Scientist: The target is a heme peroxidase from Actinomycetes: MADANLTELVLRRVRDKLGDPDNWRSPTGYPDSLALCIIDSIQSLGVRYSTVELVVRRYRAARPGAADTDGPKELLSTFDDAGDVDDWARDIGTRNRTSTKPGAPLKAAAIKTAASFLDEAGVSSPAQLRALDPEQLAEIKTGWLRLPAQRSGISWRYFLMLAGVPGVKADRMICRFVQDATGKPKPLIAPAAAARAIEGAALRLGVSATTLDHAIWRWQSGRA

The starting minibinder has 92 residues: MGLVERYLADPDDPEVAAEIARAVEAAETVPMKPLLLGDEEGVRYLVSGVVNDEGGLYLLAENLRTGRAEVREASEDIAFYALMEIRFQAEQ

Predicted complex (target, then binder):
């Protein structure tokens, strides 16, 4: 009842404020390659995107015809083929570290560690990850957050986005946008209801929920 | 001790300020368009870059009320959207 009305109100505000959906950039993910999801999600923290693109390109060159379907086992085999983590960092990755602290491990080491974790957990593809129920997903999240350098959860959330795991998490900006779409300061829209309204509006617009979520956030963040 | 920890211990130390400036200049994640954020008190910040420290993300920002450069820890939500914005801006 209220969800269908909220979706319509959100859709109206999106059309009024955000302009043409064709101008919204969709984040590119890896729907079939858990290997590329692991690499991109860990490499992306604190580096230029051009560096992430280089690593992905070098991985694809090392895995011709296969990179876009590789899982953790195949990613681990590229470390073995290179020799060690330092060789992989030279040939495929970078020498970026996970921290500014002296002696911090390379991002390449963190990538290998995450691949080992997912392999041991039996998660080999984005499709498997997308099929997990919430409790199964939370268990994998817990293990990921215990890995060196991954405790903040930022790489996990980015990893899920790249793998196409569904779900909009309504933050303060998203909730504000949805509340304003109602034209009323009350009752406050619950974050779960706001997320469902965004998902419904995205479906109506023919864009991914991630694309619409980001477009709303970009618009709203400048209007705090 | 990492750069972020040294900044938080003494943000007015000129050597730390110089190291932050060098890290910002060397950072590969400089937004092409300023990312404008507001806090709950209405103070606004122009984010010009990010630093990854032990898997956390720290915003290199100008506080628009004071004019001072600050390093601010990003919440998970803000960090996620900042990474997406960096990706979006790089594709321009």
């Amino acid at each position: 009842m209220a969800d269908a009305n909220l979706t319509e109100l959100v859709l109206r505000r999106v059309r009024d404020k955000l302009g043409d959906p064709d101008n919204w950039r969709s984040p590119t993910g890896y729907p079939d390659s858990l290997a590329l999801c692991i690499i991109d999600s860990i490499q992306s923290l604190g580096v230029r995107y051009s560096t992430v693109e280089l690593v992905v390109r070098r991985y694809r060159a090392a895995r011709p015809g296969a990179a876009d379907t590789d899982g953790p086992k195949e990613l681990l085999s590229t470390f073995d083929d290179a020799g060690d983590v330092d060789d992989w960092a030279r040939d495929i990755g970078t020498r970026n570290r996970t921290s500014t602290k002296p002696g911090a491990p390379l991002k390449a080491a963190a990538i290998k560690t995450a691949a080992s974790f997912l392999d041991e957990a039996g998660v080999s593809s984005p499709a498997q990850l997308r099929a997990l129920d919430p409790e199964q997903l939370a268990e994998i999240k817990t293990g990921w957050l215990r890995l060196p350098a991954q405790r903040s959860g930022i790489s996990w959330r980015y990893f899920l986005m790249l793998a196409g795991v569904p779900g909009v998490k309504a933050d303060r900006m998203i909730c504000r946008f949805v509340q304003d779409a109602t034209g009323k300061p009350k009752p406050l829209i619950a974050p779960a209801a706001a997320a469902r309204a965004i998902e419904g509006a995205a479906l109506r617009l023919g864009v991914s929920a991630t694309t619409l979520d980001h477009a709303i956030w970009r618009w709203q963040s400048g209007r705090a | 001790m990492g750069l972020v920890e040294r900044y938080l211990a003494d943000p007015d130390d000129p050597e730390v300020a110089a190291e932050i400036a060098r890290a910002v200049e060397a950072a590969e994640t400089v937004p092409m368009k300023p990312l404008l954020l507001g806090d709950e008190e209405g103070v606004r910040y122009l984010v010009s870059g990010v630093v990854n420290d032990e898997g956390g993300l720290y915003l290199l920002a100008e506080n628009l009320r004071t004019g001072r450069a600050e390093v601010r820890e990003a919440s998970e939500d803000i960090a996620f959207y900042a990474l997406m914005e960096i990706r979006f801006q790089a594709e321009q």

What does the site look like?

Colleague: Binder helix 3 lies across target Y49, I154, Y158, M161 and H214, while binder strand 1 rests against target W217 and G222. Binder strand 2 and the following loop reach target S99, T100 and K101. All structures and binding outcomes here are predictions from a modelled interface, not measurements.

Scientist: We compare each mutant with the best design so far, the reference. What about T29L with L83F? Binder T29 is a loop residue without a steady partner, and L83 in helix 3 touches target L45 and Y158.

Colleague: The modelled interface deteriorates, and no reliable pose emerges. Phenylalanine may be too bulky for the leucine's space, but either swap could be responsible.

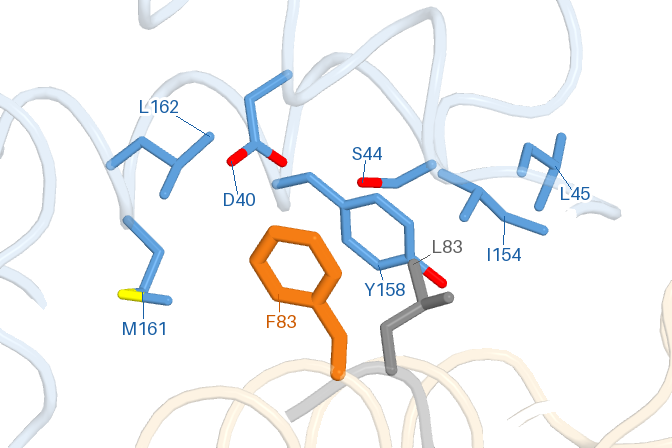
L83F near target L45, I154 and Y158, with the old side chain gray, the new one orange and target residues blue. Here and below, any dashes link polar atoms that lie close in one sampled model; the text follows the consensus of the predictions, so the two can differ.

Scientist: Binder R87 in helix 3 forms a salt bridge with target D40 and hydrogen bonds to Y49 and Y158. What does R87F do?

Colleague: It is predicted to impair binding severely. The mutant cannot be placed with confidence, but a phenyl ring offers neither charge nor hydrogen bond donors, which probably leaves those polar partners unsatisfied.

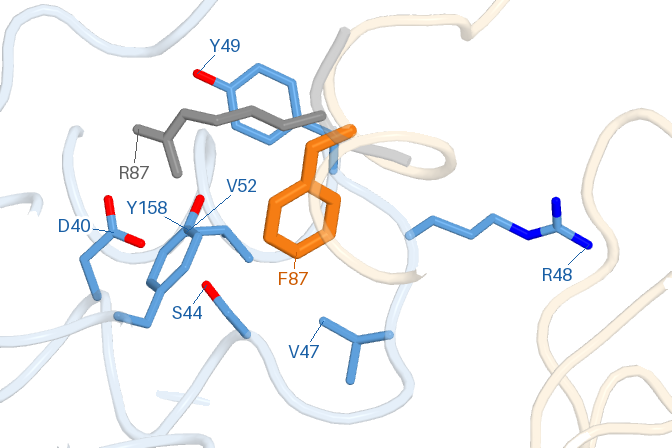
R87F beside target D40, Y49 and Y158.

Scientist: And G38Q in strand 1, where the glycine backbone hydrogen bonds to target R172?

Colleague: The predicted effect is neutral. Q38 keeps that bond, touches target A224 and bonds to its backbone. These additions at the end of the target chain apparently count for little.

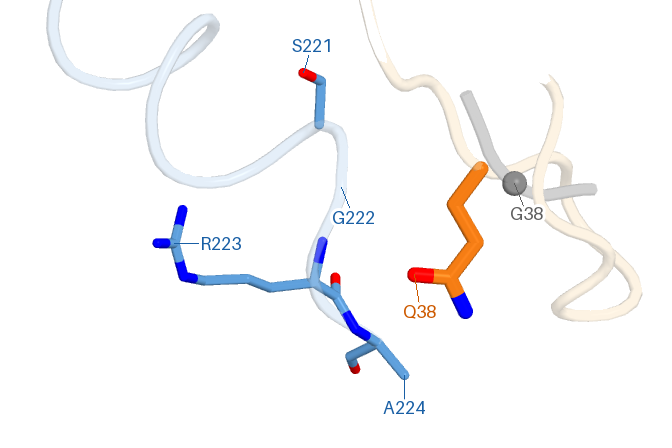
G38Q with target S221, G222, R223 and A224.

Scientist: How about E28Q with F88D? Binder loop residue E28 grazes target V47, R48 and Y49, and F88 in helix 3 lies against target R25, H214 and R218.

Colleague: The modelled interaction is about as strong as before. Q28 has no stable contact, while D88 forms salt bridges with target R25 and R218. Charge pairing may compensate for the lost aromatic packing.

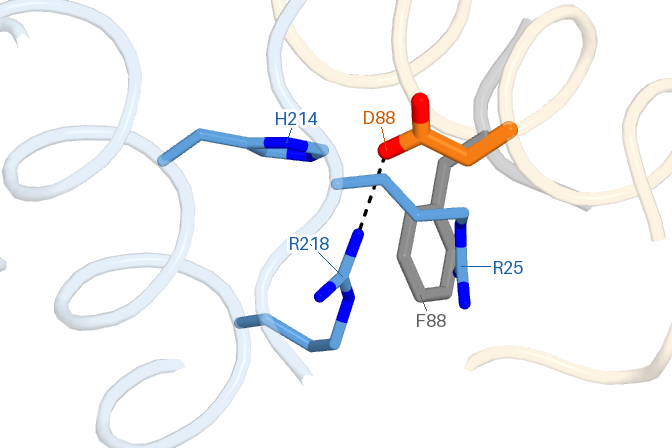
F88D among target R25, H214 and R218.

Scientist: In strand 2, binder N52 touches target L45 and hydrogen bonds to the T98 backbone. What happens with N52D?

Colleague: The modelled interface improves greatly, and this mutant becomes the reference. D52 contacts target L45 and I154 and hydrogen bonds to S152. Binder V50 gains a backbone bond with target G46, though some contacts go, including binder D53's bond to target S99. The carboxylate may accept the serine's hydrogen bond well and help seat the strand.

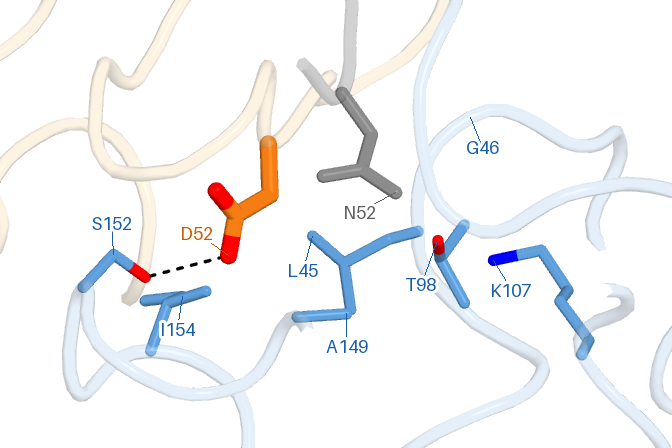
N52D with target L45, T98, S152 and I154.

Scientist: In this reference, binder G38 has no lasting target contact. How does G38Q fare here?

Colleague: Predicted binding is essentially unchanged. Q38 finds no steady partner either, so glycine stays.

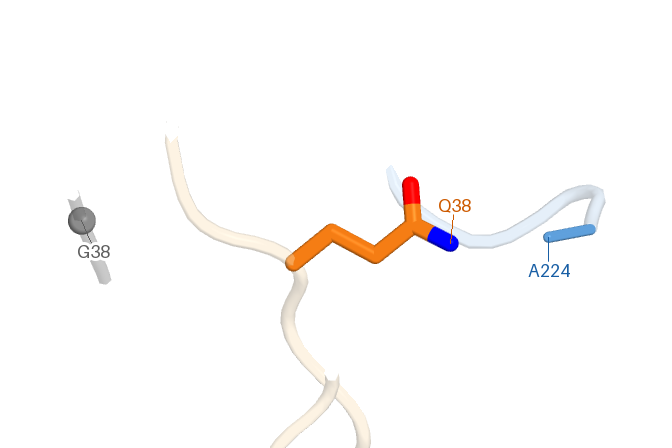
G38Q near target A224, with the old binder laid onto the new pose.

Scientist: Take F80W with Y81N in helix 3. F80 sits against target R157, Y158 and M161. Y81 hydrogen bonds to target D171 and D213 and leans on W217.

Colleague: The modelled interface holds about level, and neither swap is kept. W80 adds target I154 to its contacts, while N81 retains target D171 and W217 but loses D213. A gain may offset a loss, or both swaps may simply be tolerated.

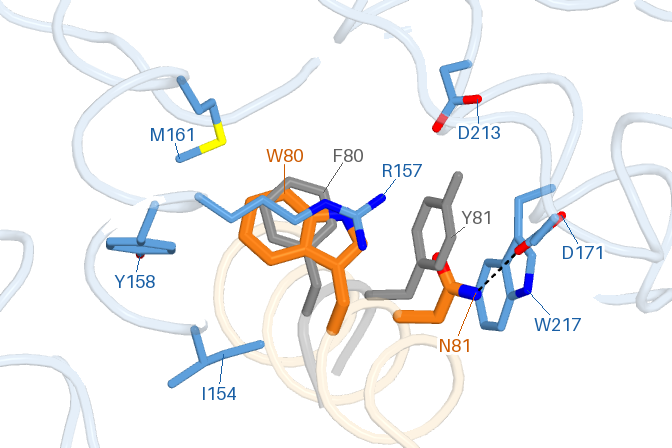
F80W and Y81N facing target I154, Y158, D171, D213 and W217.

Scientist: What about D53L with F88I? Binder D53 in strand 2 hydrogen bonds to target T100 and touches K101. F88 now meets target R25, P27, H214 and R218.

Colleague: This mutant is expected to be a stronger binder, and both swaps join N52D in the reference. L53 only brushes target T100, and I88 fits against target R25, S26, P27 and H214. The pose shifts, giving binder E28 a salt bridge with target R48 and bringing binder V30 onto target G46 and V47. That repositioning may be the benefit, but neither swap can take the credit alone.

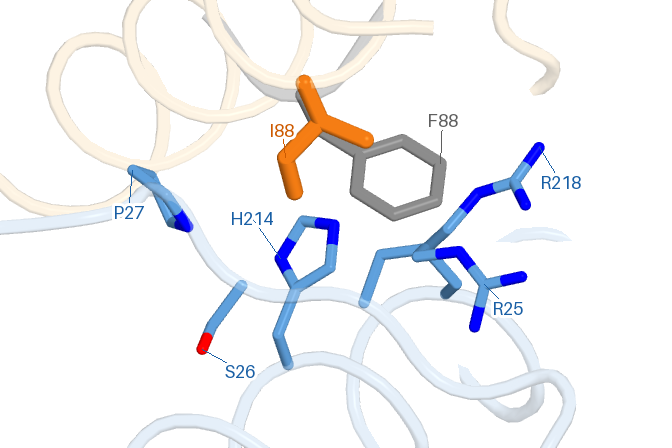
F88I with target R25, S26, P27, H214 and R218.

Scientist: Consider E28P with R44W. E28 has that bridge to target R48, and binder R44 in strand 2 hydrogen bonds to the backbone of target G222.

Colleague: The modelled interaction gets much weaker. P28 touches target T100, and W44 lies along target G222, R223 and A224. Packing seems a poor substitute for the two polar links, and proline may also distort the loop, although the swaps' effects cannot be separated.

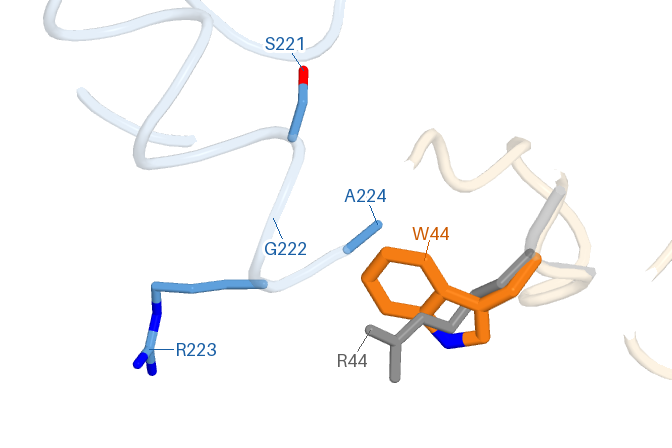
R44W beside target G222, R223 and A224.

Scientist: Binder E85 in helix 3 hydrogen bonds to target H214 and pairs with the charge of R218. What follows from E85I?

Colleague: The predicted effect is negative. I85 still touches target R218 but can make neither polar interaction, which likely explains the cost. Binder E28 and P31 also lose their contacts with target R48.

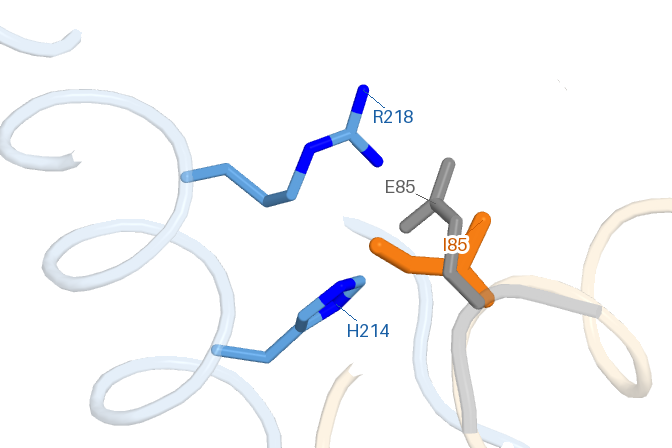
E85I next to target H214 and R218.

Scientist: And A79M, where the helix 3 alanine touches target I154?

Colleague: That swap is predicted to improve binding and is carried forward. M79 contacts the same isoleucine, and binder L83 gains packing against target Y158. The longer, flexible side chain probably covers this hydrophobic patch more fully.

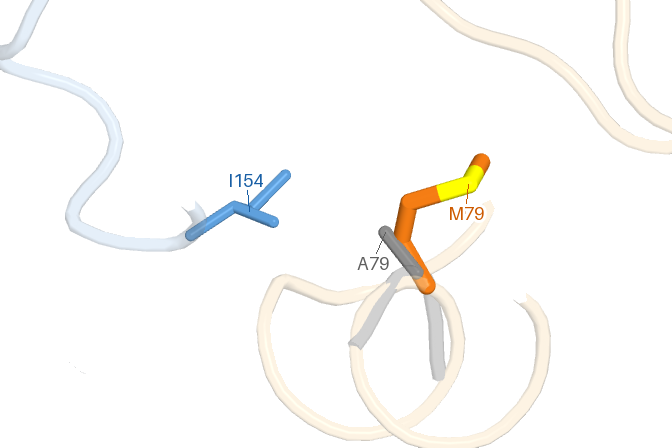
A79M against target I154.

Scientist: What of A9R with I88L? Binder A9 in helix 1 has no regular partner, and I88 touches target R25, S26, P27 and H214.

Colleague: Expected binding stays about the same, so the reference stands. R9 makes no steady contact, and L88 keeps the isoleucine's partners, suggesting that side-chain branching matters little here.

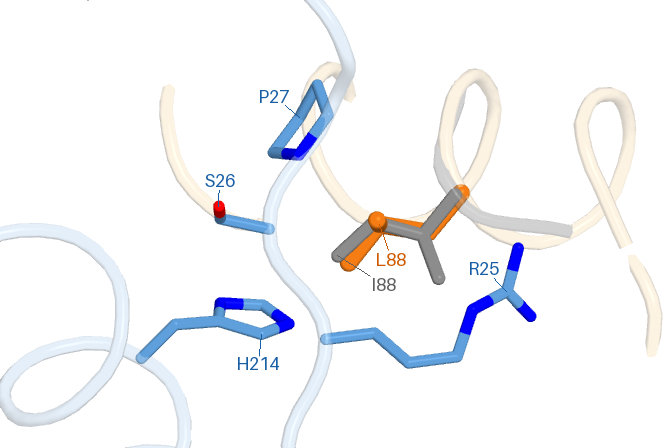
I88L alongside target R25, S26, P27 and H214.

Scientist: Binder I78 in helix 3 has no consistent contact with the target. What does I78V give?

Colleague: No appreciable change is predicted. V78 does not engage the target either, which is presumably why trimming it makes little difference.

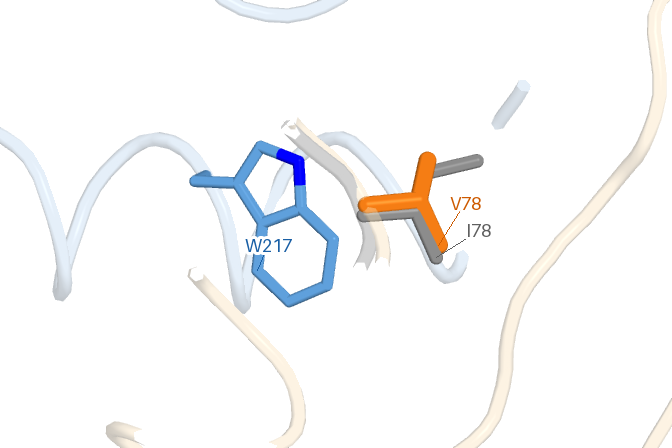
I78V shown with target W217.

Scientist: How about I88M, at that patch of target R25, S26, P27 and H214?

Colleague: The modelled interface is comparable, and isoleucine remains. Methionine reaches the same residues, so the patch appears to accept several shapes.

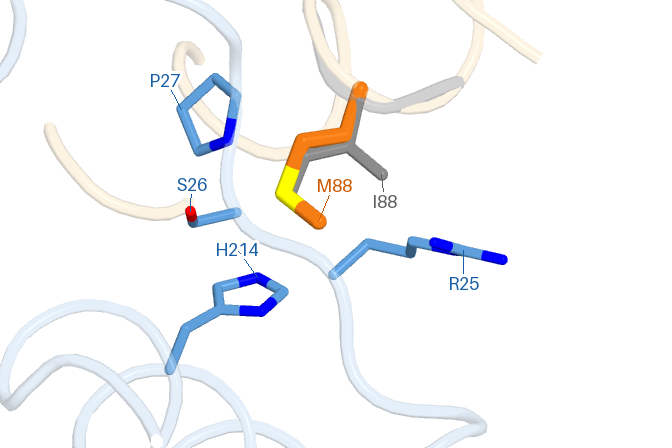
I88M facing target R25, S26, P27 and H214.

Scientist: And V30Y with R87W? Binder loop residue V30 rests on target G46, V47 and R48. R87 bridges to target D40, bonds to Y158 and the T28 backbone, and touches P27 and Y49.

Colleague: This is expected to be a far weaker binder, with no trustworthy pose to inspect. Losing the arginine's polar network is a plausible cause, given R87F, but the bulkier Y30 may contribute.

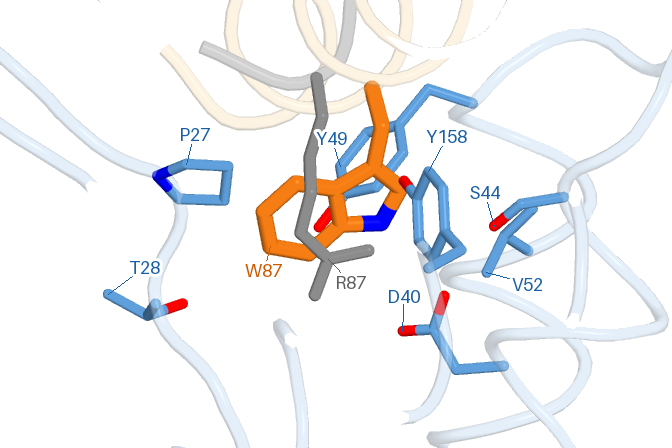
R87W near target T28, D40, Y49 and Y158, with the mutant laid onto the earlier design's pose.

Scientist: Which design comes out best overall?

Colleague: The one carrying N52D, D53L, A79M and F88I: MGLVERYLADPDDPEVAAEIARAVEAAETVPMKPLLLGDEEGVRYLVSGVVDLEGGLYLLAENLRTGRAEVREASEDIMFYALMEIRIQAEQ

Its interface is modelled with confidence, and it is predicted to bind far more strongly than the starting design.

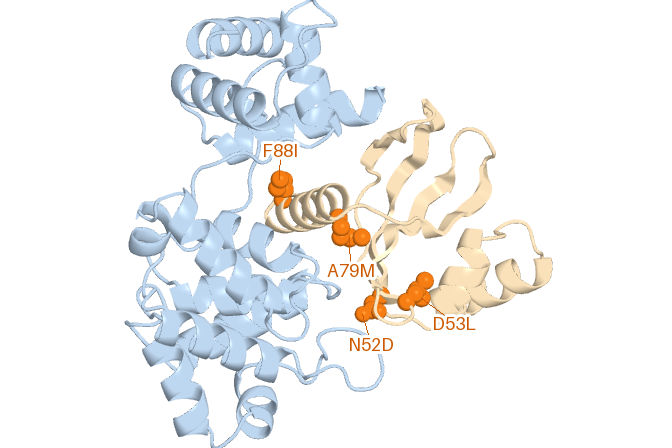
The whole final complex, with the target pale blue, the binder pale orange and the side chains from N52D, D53L, A79M and F88I as orange spheres.

Scientist: So what does this target want from a binder?

Colleague: The predictions favor a helix with a hydrophobic face bordered by charges. Binder M79, F80, L83 and M84 cover target L45, I154, Y158 and M161, with methionine preferred over alanine at 79. Around them, binder R87 pairs with target D40, binder E85 with target R218, and binder D77, which is never varied, with target R157 and K169.

Outside the helix, aspartate is strongly favored over asparagine at binder position 52. Its partners in the best design are target S99 and T100, so the earlier bond to S152 may not be the whole explanation. L53 and I88 are favored as a pair, with leucine or methionine serving about equally at 88. Binder positions 38 and 78 tolerate the swaps tried, as do 80 and 81 when changed together.

The predictions argue most against an aromatic residue in place of binder R87 and against combining E28P with R44W. They also disfavor E85I and the pairing of T29L with L83F. Where the binder has a salt bridge, they favor keeping it over trading it for hydrophobic bulk.